Client: The target is the tRNA nuclease CdiA C-terminal domain-containing protein from the Terrabacteria group.

Target sequence: MKSKGVIIIEPGVDVWPHEERTAEALAASGMTVRFLRRQEGDHIRTPDVVVDGERWEMKSPQSPDMDKVRKTLRSALGQSRNIIFDSRRIKGVPDFKIERELRKQAEAIRQIRRLVFVNKKREVVDIK

Starting minibinder: EMKFTYEEFHEAFSKEGIEEALEEMKAAGYNVEDYDPDDEDSPISRALFRALRRRILRKKAAA

Predicted complex (target, then binder):
Amino acid sequence: MKSKGVIIIEPGVDVWPHEERTAEALAASGMTVRFLRRQEGDHIRTPDVVVDGERWEMKSPQSPDMDKVRKTLRSALGQSRNIIFDSRRIKGVPDFKIERELRKQAEAIRQIRRLVFVNKKREVVDIK
Amino acid sequence: EMKFTYEEFHEAFSKEGIEEALEEMKAAGYNVEDYDPDDEDSPISRALFRALRRRILRKKAAA
């Protein structure tokens, strides 16, 4: 039986609600999720995220269009090769379709090092 | 830094926890009628999530 994880927020970081919901699911699976202040003076953007000592980019898109999955992953690659994709806010598309698309794109986009899918049942699925 | 176990987070962000936090915010002068759970990133939702985190910290300090 795995212990549940923790969520850590560094001083001065204001985590967005959708980011906290993704982090909650990761912590439920036993992961430690740390939100860091983003370096290099970007505008008020999402904080950097560290999971188990590595940087990750969290994405929680809302579009039900499967064509947007690739765009989301490529946008995330601008920040990290380790990507967390949360389907919670994608209405009208079942998780099996989203997972299938994620697996297809993970094979097509070799730059993705790690891809984790958090589904609507809040389960953490390791895609790549 | 603030550190929350999953259990603390899950309890605070329950339906009951959210209702209690909204009552505190209303008493503090927020217009809580603007809260829409489907508009997660609205200013009132962001304030709610900050309040929920503060409530966790208060409970930890009291224990």
């Amino acid at each position: 039986m795995k212990s549940k994880g923790v969520i850590i927020i560094e001083p001065g970081v204001d985590v967005w609600p959708h980011e906290e919901r993704t982090a909650e699911a990761l912590a439920a699976s036993g992961m430690t999720v740390r939100f860091l202040r983003r370096q290099e003076g970007d505008h008020i953007r999402t904080p950097d995220v560290v999971v188990d000592g590595e940087r990750w980019e969290m994405k929680s898109p809302q579009s039900p269009d499967m064509d947007k999955v690739r765009k989301t992953l490529r946008s995330a690659l601008g920040q990290s090769r380790n990507i967390i994709f949360d389907s919670r806010r994608i209405k009208g598309v079942p998780d099996f379709k989203i997972e299938r698309e994620l697996r297809k794109q993970a094979e097509a986009i070799r730059q993705i090092r790690r891809l984790v899918f958090v589904n609507k049942k809040r389960e953490v699925v390791d895609i790549k | 830094e603030m550190k929350f176990t999953y259990e603390e987070f899950h309890e605070a962000f329950s339906k009951e926890g959210i209702e209690e936090a909204l009552e505190e915010m209303k008493a503090a002068g927020y217009n809580v009628e603007d809260y829409d759970p489907d508009d997660e990133d609205s200013p009132i939702s962001r304030a709610l999530f900050r309040a929920l985190r503060r409530r966790i910290l208060r409970k930890k300090a009291a224990a």

Consultant: Every structure and outcome here comes from prediction, not measurement.

Client: The first step changes binder Met2 to Gln. What happens?

Consultant: Met2, in the binder's strand, shares a backbone hydrogen bond with target Ile9 and rests against it. With Gln, predicted binding is unchanged. The backbone bond stays, while binder Phe4 takes over the packing against Ile9, perhaps compensating. The starting design is kept.

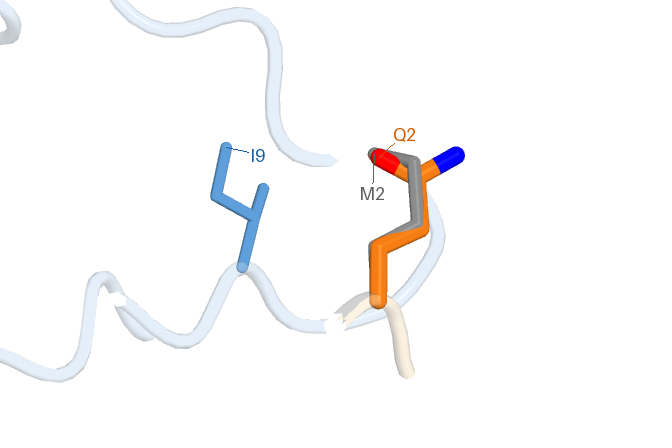
Met2 to Gln beside target Ile9, with the old side chain gray, the new one orange and the target blue. These views use one predicted model apiece and draw its polar contacts as dashes; a bond that most other predictions lack is treated as absent in the text.

Client: What about Phe4 to Met?

Consultant: Phe4, in the same strand, pairs its backbone with target Ile7. The variant scores level with the start and is not kept. Met preserves the pairing and touches target Ile7 and Ile9, so a flexible hydrophobic side chain seems an adequate substitute.

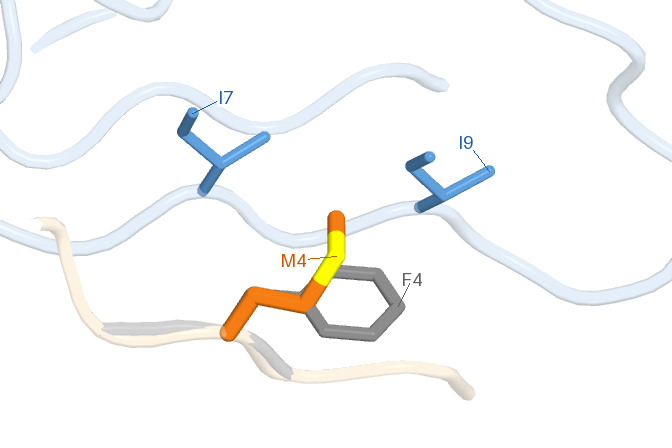
Phe4 to Met, with target Ile7 and Ile9.

Client: And Met2 to Val?

Consultant: This again replaces the side chain lying against target Ile9. Predicted binding is about the same, so Met stays. Val keeps only the backbone bond, and binder Phe4 again meets Ile9. Position 2 probably contributes mainly through its backbone.

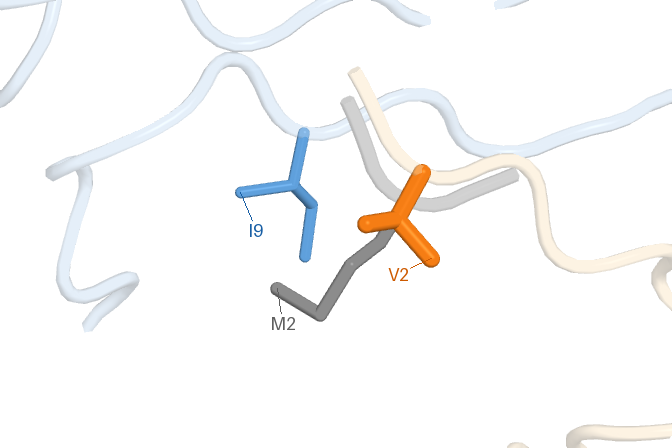
Met2 to Val, with target Ile9.

Client: How does Phe4 to Ser fare?

Consultant: Phe4 supplies the backbone bond to target Ile7. With Ser, the design is expected to be a far weaker binder, and it is dropped. It cannot be placed reliably on the target. Since Met is tolerated, the position likely needs hydrophobic bulk, either to cover the target's isoleucines or to support the binder's own fold.

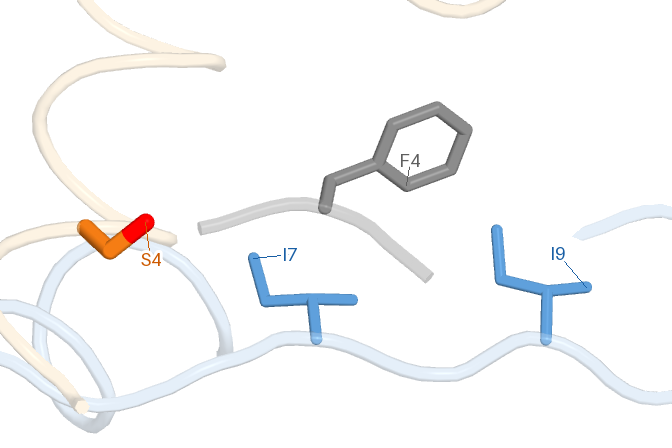
Phe4 to Ser, laid onto the earlier design's pose, with target Ile7 and Ile9.

Client: Suppose Phe9 to Met, Phe13 to Tyr and Phe49 to Asn come together?

Consultant: In the binder's first helix, Phe9 contacts target Ile7, Glu20 and Glu24, while Phe13 only grazes Glu20 and Arg21. Phe49, in the third helix, lies against target Pro17 and Glu20. The combination scores far below the start and is discarded.

The binder shifts: Met9 meets target Ile7, Ile9 and Glu20, Tyr13 hydrogen-bonds to the backbone of target Val15, and Asn49 sits by target Asp14 and Trp16. Binder Tyr6 loses its backbone bond to target Gly5. The new contacts may come at the cost of the original fit, but no single change can be blamed.

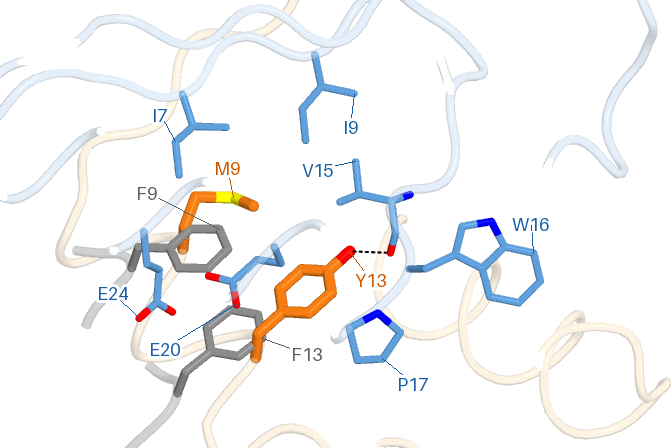
Phe9 to Met and Phe13 to Tyr, with target Ile7, Ile9, Val15, Trp16, Pro17, Glu20 and Glu24.

Client: What of Glu7 to Ile, Asp41 to Ser and Arg46 to Glu?

Consultant: Glu7, in the first helix, touches target Lys4. The loop residue Asp41 contacts target Trp16, hydrogen-bonds to His18 and forms a salt bridge with Arg89. Arg46, in the third helix, bridges to target Asp14 and lies along Trp16 and Pro17. This variant is predicted to bind far worse and is set aside. No dependable arrangement of the complex emerges. Removing two salt bridges and putting a negative charge near Asp14 could explain that, though the effects cannot be separated.

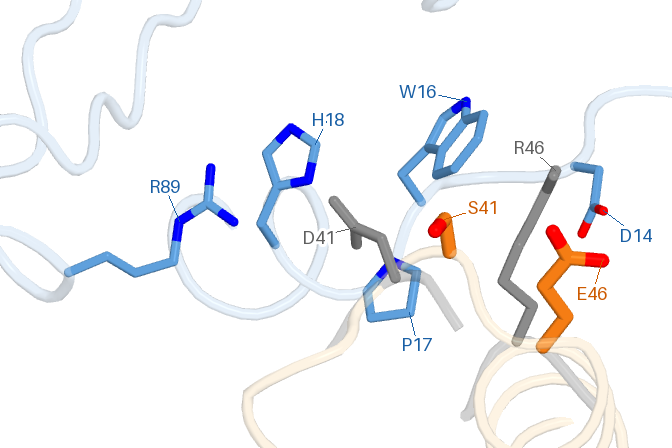
Asp41 to Ser and Arg46 to Glu, laid onto the earlier design's pose, with target Asp14, Trp16, Pro17, His18 and Arg89.

Client: What does Lys3 to Arg do?

Consultant: Lys3, in the strand, lies across target Val6 and Ile8. Predicted binding is unchanged, and Lys stays. Arg retains the Ile8 contact, loses Val6 and comes near the similarly charged target Arg34, apparently at little cost.

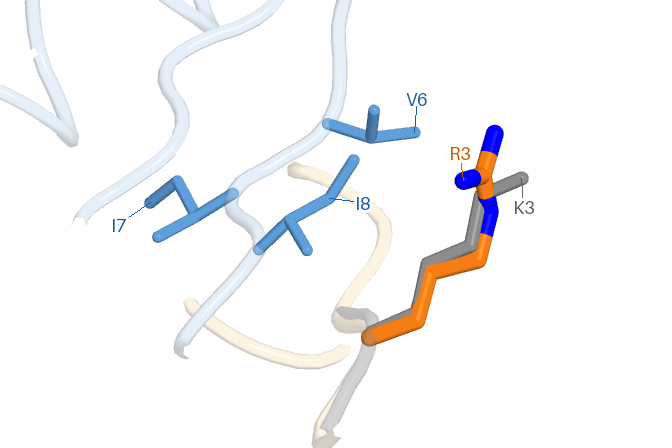
Lys3 to Arg, with target Val6, Ile7 and Ile8.

Client: And Lys3 to Gln?

Consultant: This takes the charge off the side chain over target Val6 and Ile8. The result ties with the start by the score and is not adopted. Gln touches only Ile8, suggesting that neither the charge nor the Val6 contact is essential.

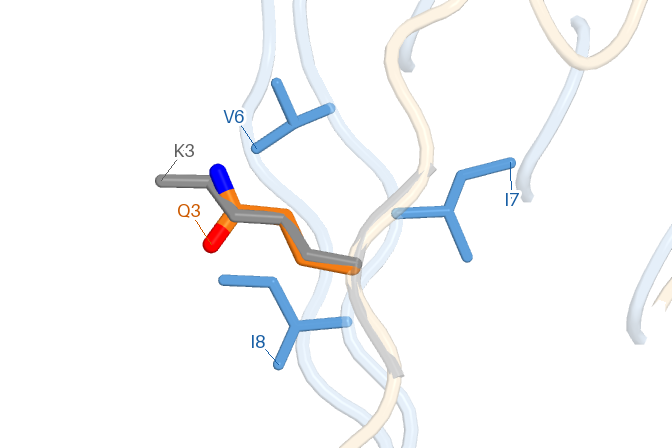
Lys3 to Gln, with target Val6, Ile7 and Ile8.

Client: What happens with Arg50 to Asn?

Consultant: Arg50, in the third helix, forms a salt bridge with target Asp14. Predicted binding is reduced, so Arg is retained. Asn makes no lasting target contact, and binder Arg53 also loses its bridge to Asp14. A short, neutral side chain probably serves this acidic spot poorly.

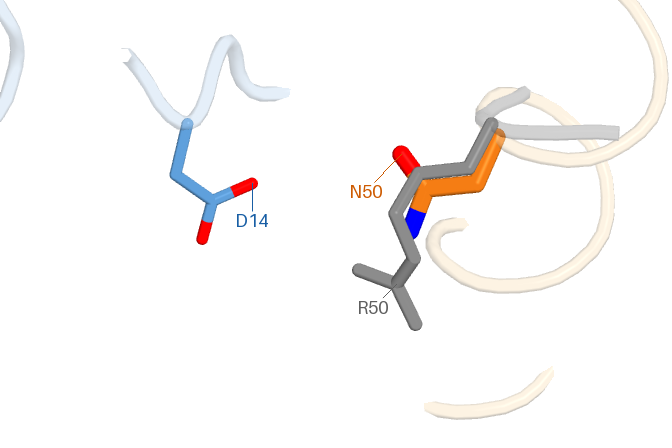
Arg50 to Asn, with target Asp14.

Client: The next step combines Glu1 to Pro, Met2 to Gln and Lys3 to Val. How does it compare?

Consultant: Glu1, just before the strand, touches target Ile8 and bridges to Arg34. Met2 pairs with target Ile9, and Lys3 covers target Val6 and Ile8. The trio is superior by the score and becomes the best design so far.

Pro1 rests against target Glu10, Gln2 keeps the backbone bond, Val3 contacts Ile8, and binder Phe4 gains contact with Ile9. Valine favors strands, and proline restricts the backbone while removing an acid near Glu10, so either might help. Gln2 alone was neutral, but the credit cannot be assigned further.

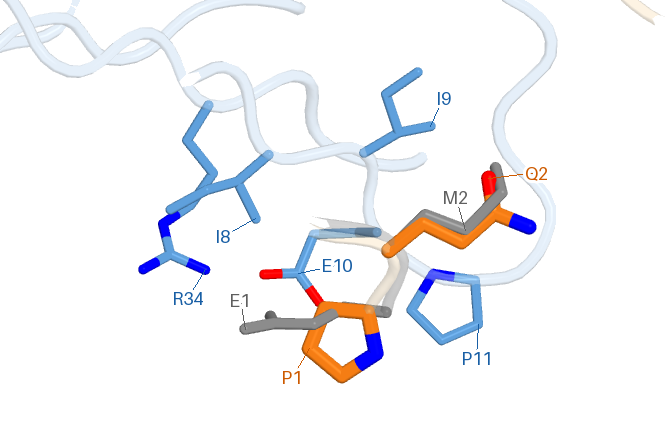
Glu1 to Pro and Met2 to Gln, with target Ile8, Ile9, Glu10, Pro11 and Arg34.

Client: On that design, what about Phe13 to Leu?

Consultant: Phe13 makes only glancing contact with target Glu20 and Arg21. The Leu version is expected to be a stronger binder and is carried forward. Leu13 settles against target Arg21 and Glu24, with a hydrogen bond to Arg21 involving the backbone, while binder Glu7 leaves target Lys4. The smaller, branched side chain may fit this target helix more closely than a ring does.

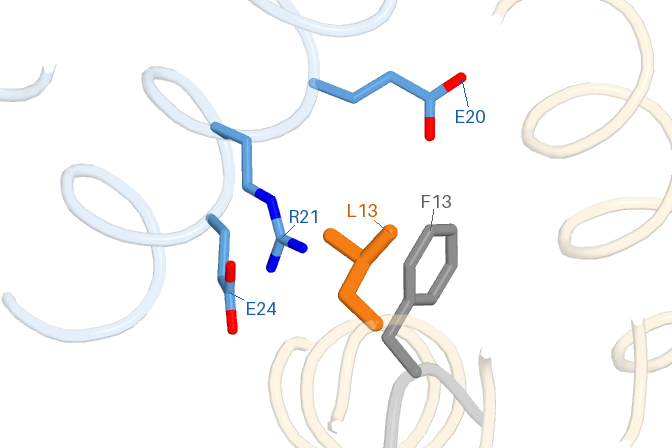
Phe13 to Leu, with target Glu20, Arg21 and Glu24.

Client: And Glu16 to Lys?

Consultant: Glu16, in the second helix, has no persistent contact with the target. The variant scores alongside the best design so far, which stands. Lys finds no partner either, which likely explains why reversing the charge matters so little.

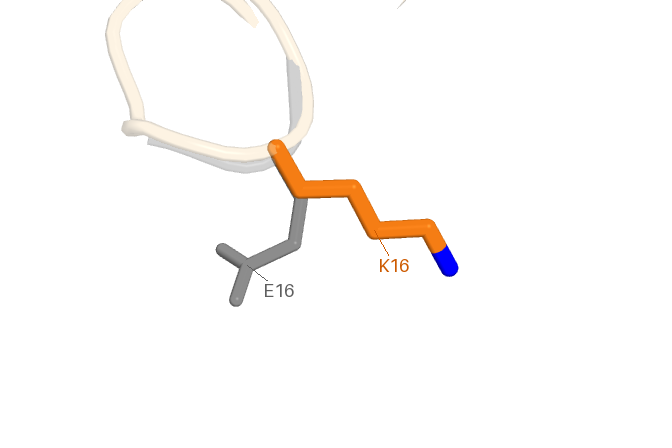
Glu16 to Lys, with no target residue close enough to draw.

Client: How about Ala21 to Thr?

Consultant: Binder Ala21 also lies in the second helix, off the interface. Predicted binding holds steady, and Ala stays. Thr does not engage the target, and the binder appears to tolerate its extra bulk.

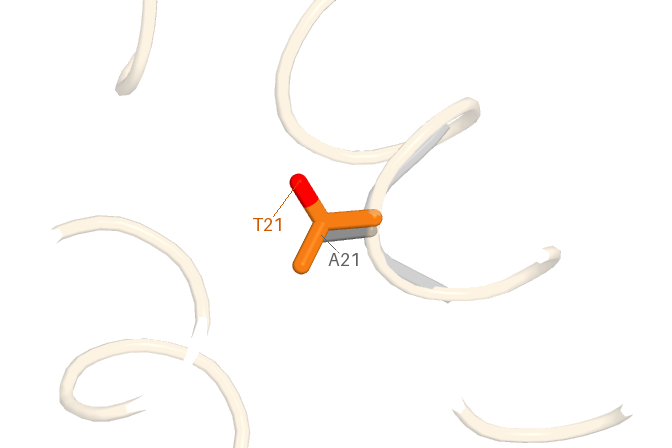
Ala21 to Thr, with no target residue near enough to show.

Client: What does Arg50 to Lys give?

Consultant: Arg50 still bridges to target Asp14. The Lys variant is predicted to bind about equally well, so Arg remains. Lys only brushes Asp14, and binder Arg53 loses its bridge there, just as with Asn50. Since only Asn lowers predicted binding, positive charge nearby may matter more than the exact bridges.

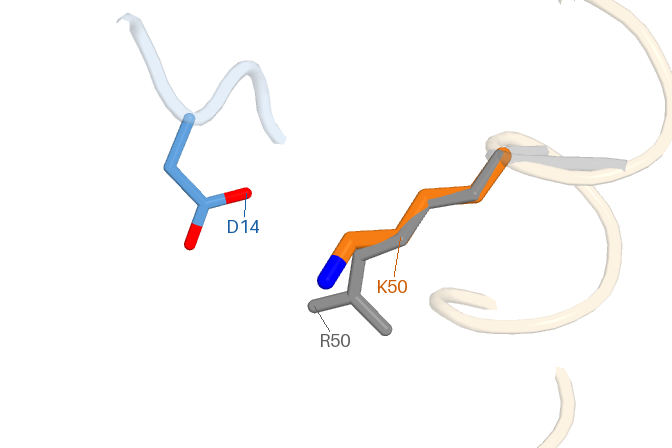
Arg50 to Lys, with target Asp14.

Client: What about Phe9 to Met by itself?

Consultant: Phe9 sits against target Ile7, Glu20 and Glu24. Predicted binding is improved, making this the best design so far. Met touches the same residues, and binder Phe49 gains contact with target Arg21. The contacts explain little, though a flexible chain may fit more easily between the target's strand and helix. The earlier setback involving Met9 therefore probably reflects its companion changes or the different background.

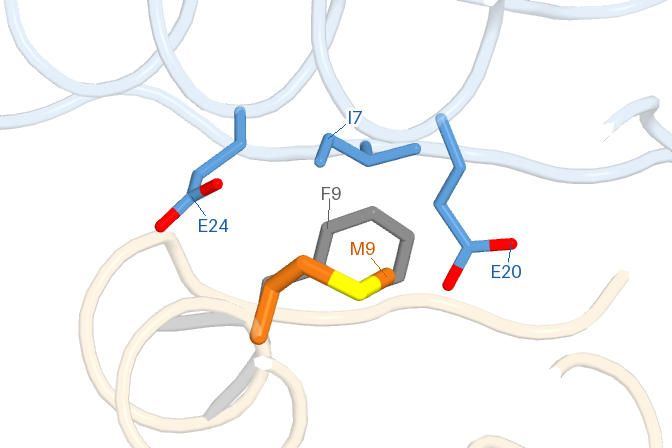
Phe9 to Met, with target Ile7, Glu20 and Glu24.

Client: And Gln2 to Met?

Consultant: Gln2 holds the backbone bond to target Ile9. Restoring Met leaves predicted binding unchanged, so Gln stays. Met keeps the bond and adds packing against Ile9, again suggesting that the backbone is what counts here.

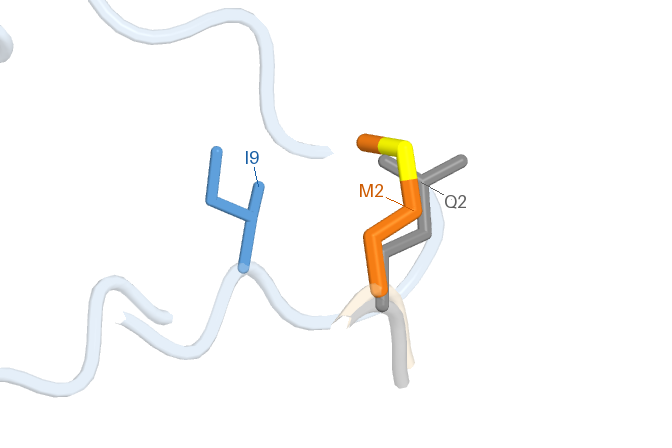
Gln2 to Met, with target Ile9.

Client: Which design is best overall?

Consultant: The one carrying Glu1 to Pro, Met2 to Gln, Lys3 to Val, Phe9 to Met and Phe13 to Leu. It is predicted to bind far better than the start, with a confidently modelled interface.

Its sequence: PQVFTYEEMHEALSKEGIEEALEEMKAAGYNVEDYDPDDEDSPISRALFRALRRRILRKKAAA

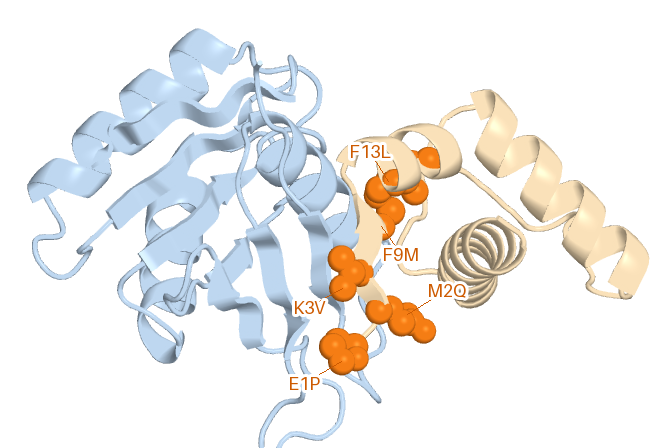
The whole final complex, with the target pale blue, the binder pale orange and side chains that differ from the start as orange spheres.

Client: So what does this target want from a binder?

Consultant: The predictions favor a strand whose positions 2 and 4 pair with the backbone of target Ile9 and Ile7. Position 2 accepts Met, Gln or Val, whereas position 4 needs a large hydrophobic side chain. Pro1, Gln2 and Val3 are favored as a set.

In the first helix, they prefer Met9 and Leu13 over Phe against the target helix bearing Glu20, Arg21 and Glu24. Binder Tyr6 and His10 also contact that helix, though neither is varied.

The third helix presents Arg46, Arg50 and Arg53 to target Asp14, with Arg or Lys acceptable at 50, and Phe49 covers target Pro17. In the binder's loop, Asp38 and Glu40 pair with target Lys91 and Arg88, and Asp41 hydrogen-bonds to target His18.

The predictions argue against a small polar residue at 4 or a short neutral one at 50. They also suggest caution in replacing Asp41, Arg46 or Phe49, although that evidence comes only from combined changes.